# Side-chain requirements of a nanobody against a bacterial HIRAN domain protein

The target was a bacterial HIRAN domain-containing protein.

Target sequence: MSHEIIPVSPELLALIGTEGINALGLPKREIFLLDIVVAGTSFCPIVQELYPTLLPDTVLRMVRQPPNEHDENAIAIYYEEHRIGYVPQELNLVISRLMDAGKEFYARVVQVKKIHEWVRISAKLFMIE

Starting nanobody, numbered sequentially along the chain: QVQLVESGGGLVQAGGSLRLSCAASGSTFSRLIVGWYRQAPGKQRDFLAVIYPGGSTDYADSVKGRFTISRDNAKNTAYLQMNSLKVEDTAVYYCAANAFGSGDPPYWGQGTQVTVSS

Folding the sequences together gives this model.
């Protein structure tokens, strides 16, 4: 077997063609990108009730938003079906471009603190390759 | 920096109405998310309503249908119209604001008292 040519069965070739290399059961990689503080938690109605359930390592969804007049790069952060805030605007340009190019992302809770009236949610952002 | 001043509070009989104002000073009011909260003595500050820069709104279930948030960008002011007031609406009402997408704590006004008598 040489590095330039690898003979494959017709069945394997068809599988790669329709589902790519991931159909072979190879693990996806998680790439840590950065830490954030979730933006706008004070303006999401459910956060005052929900925040005690956001334990460390809780998985959060990152949802690319349609462009709006105030942030064409907006990325919402959800716990289950509830929006809890956004990726900070100063950090969202590159991530939004990668999401628009089909890359998958998610976040994990690091810490949740209520500081007077502010629910501060810190999280780590990951890309999945 | 944003400074917020609430006004329009006072004493009102149950079933009545009040309109609160939240005047913002500083630049770029049209880009702010503005929210209203209230706090009764000994209780946590509760979310009531939010208005986004584009004009979309959301409300806590406890006030939906009775309260309406609005904004007038030309006057740098947000409003909370409160109808069908109940004694349990008695509280200090606060406005809050921040730029969309900011990870910073929100700015708060000093509050305005609303007292609903039966």
């Amino acid at each position: 077997m040489s590095h330039e040519i690898i003979p494959v069965s017709p069945e394997l070739l068809a599988l790669i063609g329709t589902e790519g290399i991931n159909a072979l059961g190879l693990p996806k990689r998680e790439i840590f990108l950065l830490d954030i503080v979730v933006a706008g938690t004070s303006f999401c109605p459910i956060v005052q009730e929900l925040y005690p359930t956001l334990l460390p390592d809780t998985v959060l969804r990152m949802v690319r938003q349609p462009p709006n007049e105030h942030d064409e790069n907006a990325i919402a952060i959800y716990y289950e079906e509830h929006r809890i805030g956004y990726v900070p605007q100063e950090l969202n340009l590159v991530i939004s471009r990668l999401m628009d190019a089909g890359k998958e992302f998610y976040a994990r809770v690091v810490q949740v603190k209520k500081i007077h009236e502010w629910v501060r949610i810190s999280a780590k952002l990951f890309m999945i390759e | 920096q944003v400074q917020l001043v609430e006004s329009g509070g006072g004493l009102v009989q149950a079933g009545g109405s009040l309109r609160l104002s939240c005047a913002a000073s500083g630049s770029t009011f049209s880009r702010l998310i503005v929210g209203w909260y209230r706090q009764a003595p000994g209780k946590q500050r509760d979310f009531l309503a939010v208005i986004y820069p584009g004009g979309s709104t959301d409300y806590a279930d406890s006030v939906k249908g009775r309260f309406t948030i609005s904004r007038d960008n030309a006057k740098n002011t947000a409003y909370l119209q409160m109808n069908s007031l109940k004694v349990e609406d008695t509280a200090v009402y606060y406005c809050a604001a921040n730029a969309f997408g900011s990870g910073d704590p929100p700015y708060w006004g000093q509050g305005t008292q609303v007292t609903v008598s039966s």

All structures, and all gains, losses and neutral effects described here, were computed rather than measured.

## Around target F43 and W118

Round 1 combined Y52F in CDR2 with A96S in CDR3, and predicted recognition of the target continued essentially unaltered. Binder Y52 had hydrogen-bonded to target R83 and the backbone of F43. Phenylalanine, lacking the hydroxyl, rested against target Y86 instead, while binder P53 gained a backbone hydrogen bond to target H70. Serine at 96 touched target F43 as alanine had. The new contacts may have offset the lost ones, but the starting design remained the incumbent.

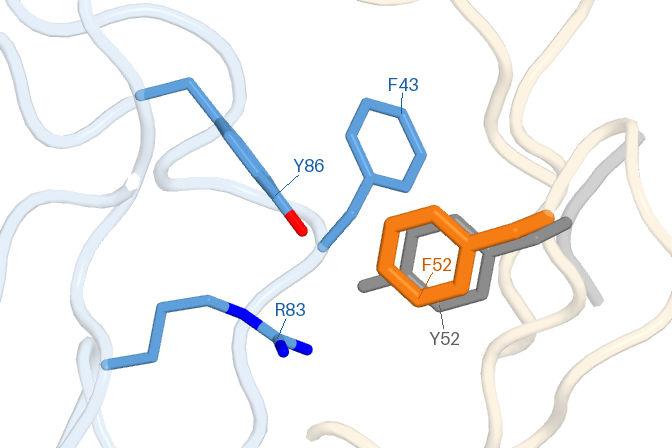
Y52F beside target F43, R83 and Y86, with the old side chain gray, the new one orange and target residues blue. Throughout, dashed lines are the polar contacts of just the one model drawn; a bond that most other predictions lack is treated as absent in the text.

Round 2 made the CDR3 edit P105I, and the expectation was much weaker binding. Isoleucine lay against target W118 just as proline had, although binder D58 lost contact with target P45. So small a change in contacts did not explain the size of the decline.

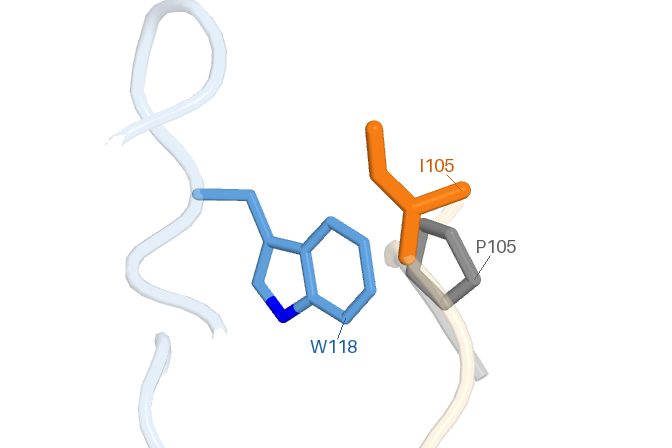
P105I beside target W118.

With S102G and P106K introduced into CDR3 in round 3, modelled binding weakened sharply. Binder S102 had only grazed target A39 and G40, whereas P106 had nestled against S42, F43 and W118. The variant could not be placed reliably on the target. A charged lysine plausibly suited that aromatic patch poorly, though glycine may also have loosened the loop.

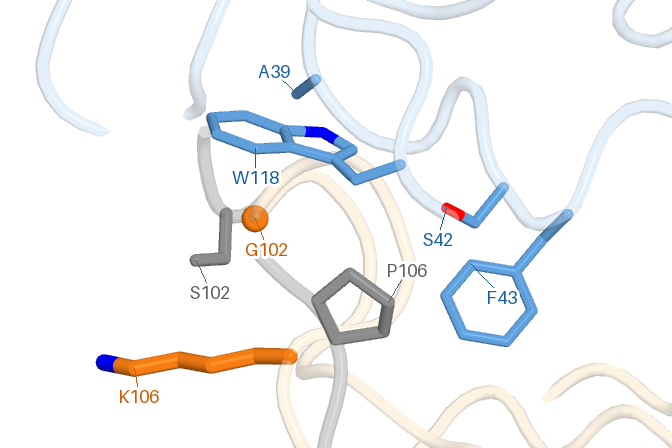
P106K and S102G, overlaid on the earlier design's pose, with target A39, S42, F43 and W118.

When P105L was put into the binder in round 4, predicted affinity fell steeply. Leucine still reached target W118, and binder S102 gained a backbone hydrogen bond with target G40. However, binder Y52 lost its bond to target F43, A96 lost contact with the same residue, and D58 left target P45. Since two hydrophobic replacements had fared alike, proline probably mattered for restraining the CDR3 backbone.

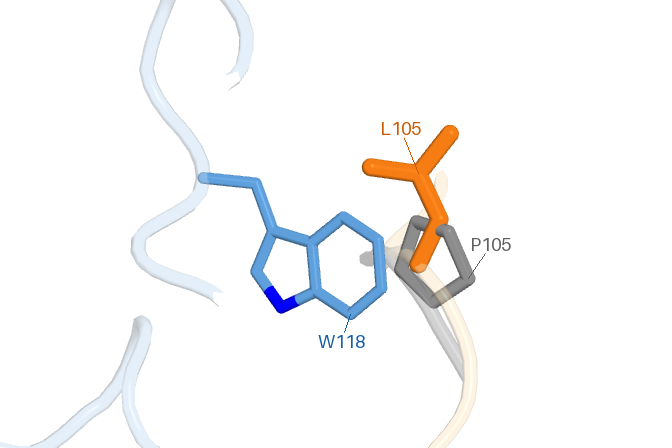
P105L beside target W118.

## The rim at target H70, D71 and Q89

Round 5 paired S30G with G35D in CDR1, and the prediction, in brief, was far worse. Binder S30 had lain at the margin of target H70, and G35 at that of F43. No dependable pose emerged for the variant. Crowding a carboxylate against the F43 ring was a likely cost, but neither edit was tested alone.

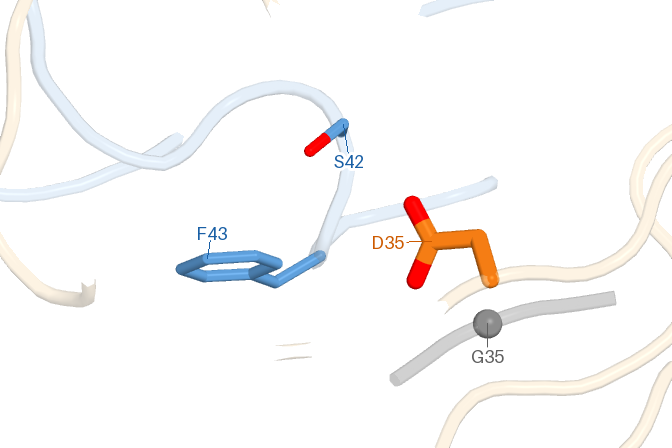
G35D beside target S42 and F43.

In round 6, the predicted affinity of the variant carrying S30D in CDR1 and G101V in CDR3 decreased greatly. Binder S30 had made only slight contact with target H70, while G101 had formed a backbone-to-backbone hydrogen bond with Q89. The complex again could not be modelled with confidence. Branched valine may have disfavored a conformation open to glycine, although the aspartate could have contributed.

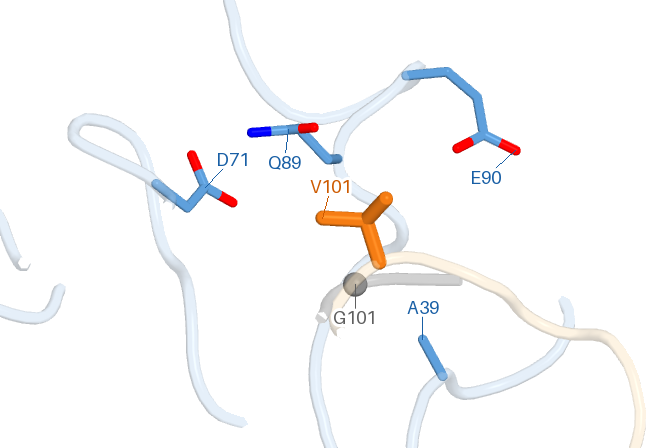
G101V beside target A39, D71, Q89 and E90.

Round 7 tested G101E alone, and predicted recognition deteriorated. Glutamate kept the backbone bond to target Q89 and added packing against D71, Y86 and Q89, but it brought its negative charge close to that of D71. Binder S102 gained a bond to target G40, while Y52 lost its bond to F43. Repulsion, or the strain of accommodating a side chain, apparently outweighed the extra contact.

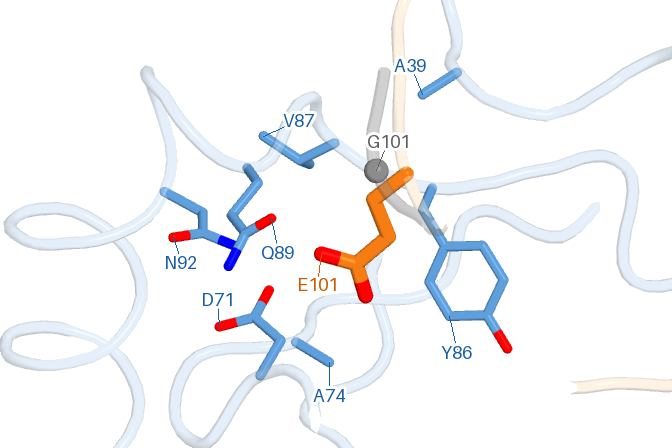
G101E among target A39, D71, A74, Y86, V87, Q89 and N92.

## Target R83 and the neighboring loops

Round 8 made the edit Y52G, which was expected to weaken binding. Glycine gave up the hydrogen bonds to target F43 and R83 and made no lasting contact in their place. Set beside round 1, where phenylalanine was tolerated, this suggested that the aromatic ring mattered more than the hydroxyl.

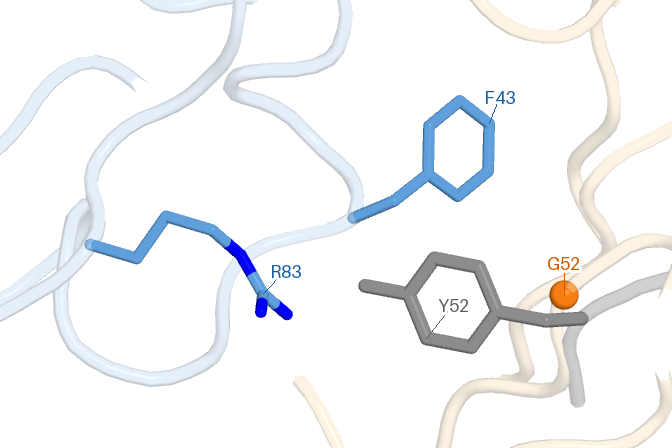
Y52G beside target F43 and R83.

With G54R in CDR2 and F100T in CDR3 introduced in round 9, modelled binding became much weaker. Arginine rested on target E69, which glycine had scarcely reached. Binder F100 had covered target D71, A74 and Y86, but threonine met only H70. Binder Y52 lost its bond to target F43 and touched H70, and D58 parted from target P45. Loss of the broad phenyl surface was the likelier cause, though the pairing left this unproven.

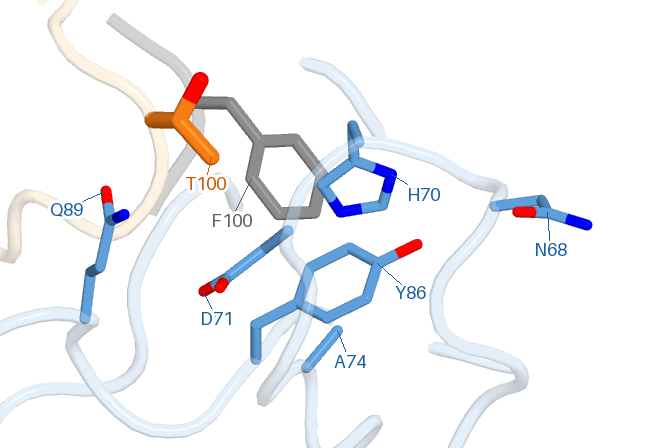
F100T among target N68, H70, D71, A74, Y86 and Q89.

When D58E was put into CDR2 in round 10, predicted affinity rose. Glutamate retained the aspartate's contact with target P45 and added a salt bridge to R83, presumably because one more methylene brought the carboxylate within reach. Binder Y52 lost its bond to target F43, yet the variant became the incumbent.

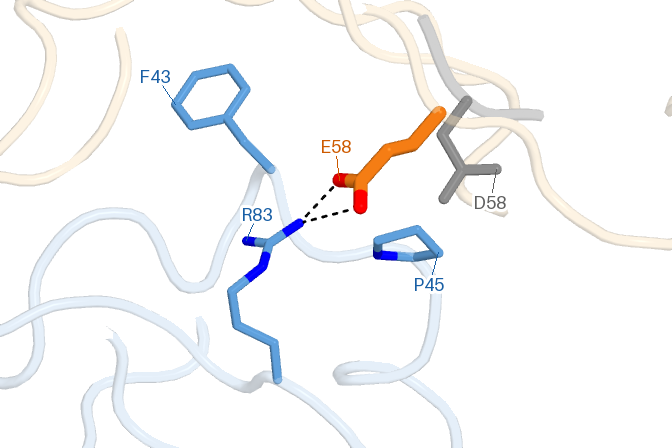
D58E beside target F43, P45 and R83.

Round 11 joined Y52Q to P106R, and the computed verdict was, in short, much worse. In the incumbent, binder Y52 touched target H70 and hydrogen-bonded to R83, while P106 sat against S42, F43 and W118. The variant had no trustworthy pose. Removing the ring at 52 and placing a cation at 106 each echoed an earlier decline, so either could have been responsible.

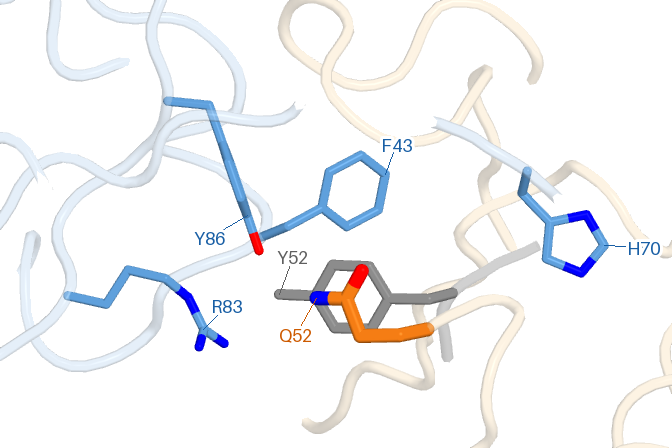
Y52Q beside target F43, H70, R83 and Y86.

## The F43 face and the surface at target V37 and P88

In round 12, the predicted affinity of the variant with I33V in CDR1 and A99V in CDR3 increased. The smaller valine at 33 still met target F43, and position 99 made no persistent target contact before or after. Binder Y52 recovered its bond to F43, while A96 lost contact with that residue. The contacts did not clearly explain the gain, though the loops may have settled more favorably. Both edits were carried forward.

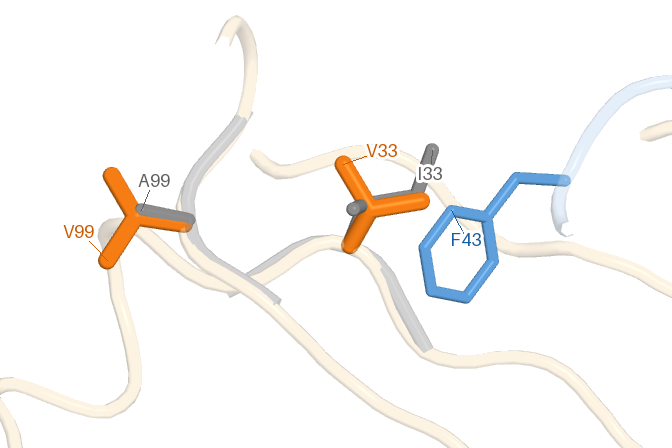
I33V and A99V, shown with target F43.

Round 13 brought S56K to CDR2 and A97L to CDR3, and predicted recognition deteriorated. Binder S56 had brushed target E69, but lysine formed no stable contact despite its complementary charge. Leucine remained as peripheral to target F43 as alanine had been, although binder A96 regained contact there. The longer side chains brought no evident benefit, and the contacts left the decline unexplained.

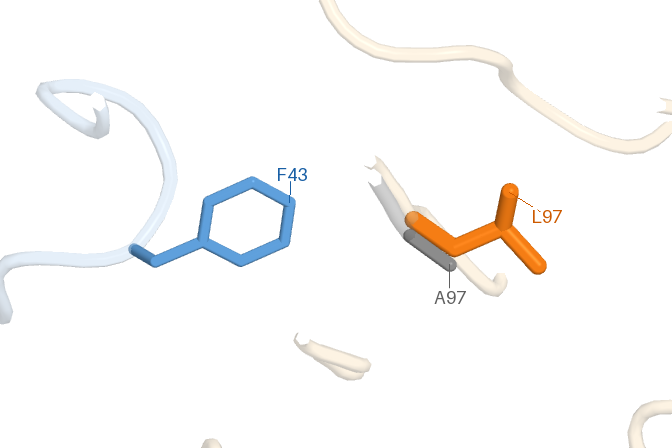
A97L beside target F43.

Round 14 combined P53G in CDR2 with G103P in CDR3, a pair expected to strengthen binding. Glycine at 53 surrendered most of the proline's contact with target H70. At 103, glycine had only skimmed target V37, A39 and W118, whereas proline settled against V37 and P88. Binder Y37, A96 and F100 also gained contacts with target Q48, F43 and A74, respectively. Proline plausibly added nonpolar surface while stiffening CDR3, but the edits were not separated, and both entered the incumbent.

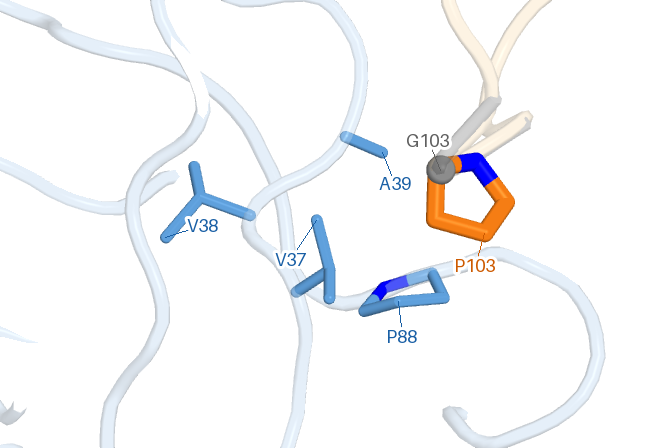
G103P beside target V37, V38, A39 and P88.

With F100Y and P106L introduced into CDR3 in round 15, modelled binding weakened severely. Tyrosine kept the contact with target D71 but exchanged A74 and Y86 for Q89. Leucine held target S42 and F43 but lost W118. Binder Y52 also lost both hydrogen bonds, and framework Y37 left target Q48. Either the added hydroxyl or the loss of proline may have shifted the binder on its site.

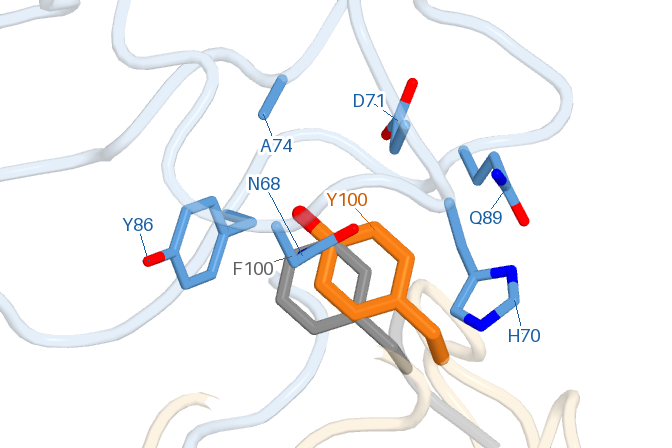
F100Y among target N68, H70, D71, A74, Y86 and Q89.

## The interface as a whole

The best design was the incumbent from round 14, carrying I33V, P53G, D58E, A99V and G103P. It was predicted to bind far better than the starting nanobody, and its interface was modelled with confidence.

Final sequence: QVQLVESGGGLVQAGGSLRLSCAASGSTFSRLVVGWYRQAPGKQRDFLAVIYGGGSTEYADSVKGRFTISRDNAKNTAYLQMNSLKVEDTAVYYCAANVFGSPDPPYWGQGTQVTVSS

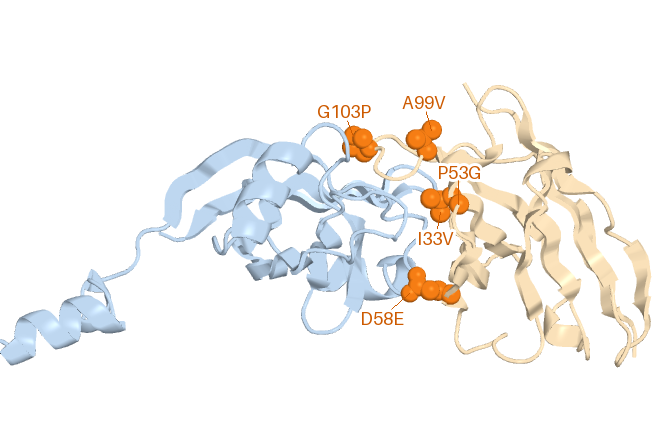
The final complex, with the target pale blue, the binder pale orange and the side chains that differ from the start as orange spheres.

The predictions favored a largely nonpolar enclosure for target F43, supplied by binder V33, F47, V50, A96, N98 and P106. Beside it they favored an aromatic ring at binder position 52 and a glutamate at 58, long enough to reach target R83. Framework Y37 bonded to the backbone of target S42, while R45 and W108 rested on target E117.

In CDR3, the preference was for phenylalanine at 100 against target D71, A74 and Y86, and glycine at 101, where the backbone met target Q89. Prolines at 103, 105 and 106 covered target V37, P88 and W118 and probably held the loop in shape.

The clearest things to avoid, each shown by a single edit, were an aliphatic replacement for binder P105, an acid at 101 near target D71, and removal of the side chain at 52. Paired edits also counted, less certainly, against replacing binder F100 or P106, and against placing a charged side chain beside target F43 at binder position 35 or 106.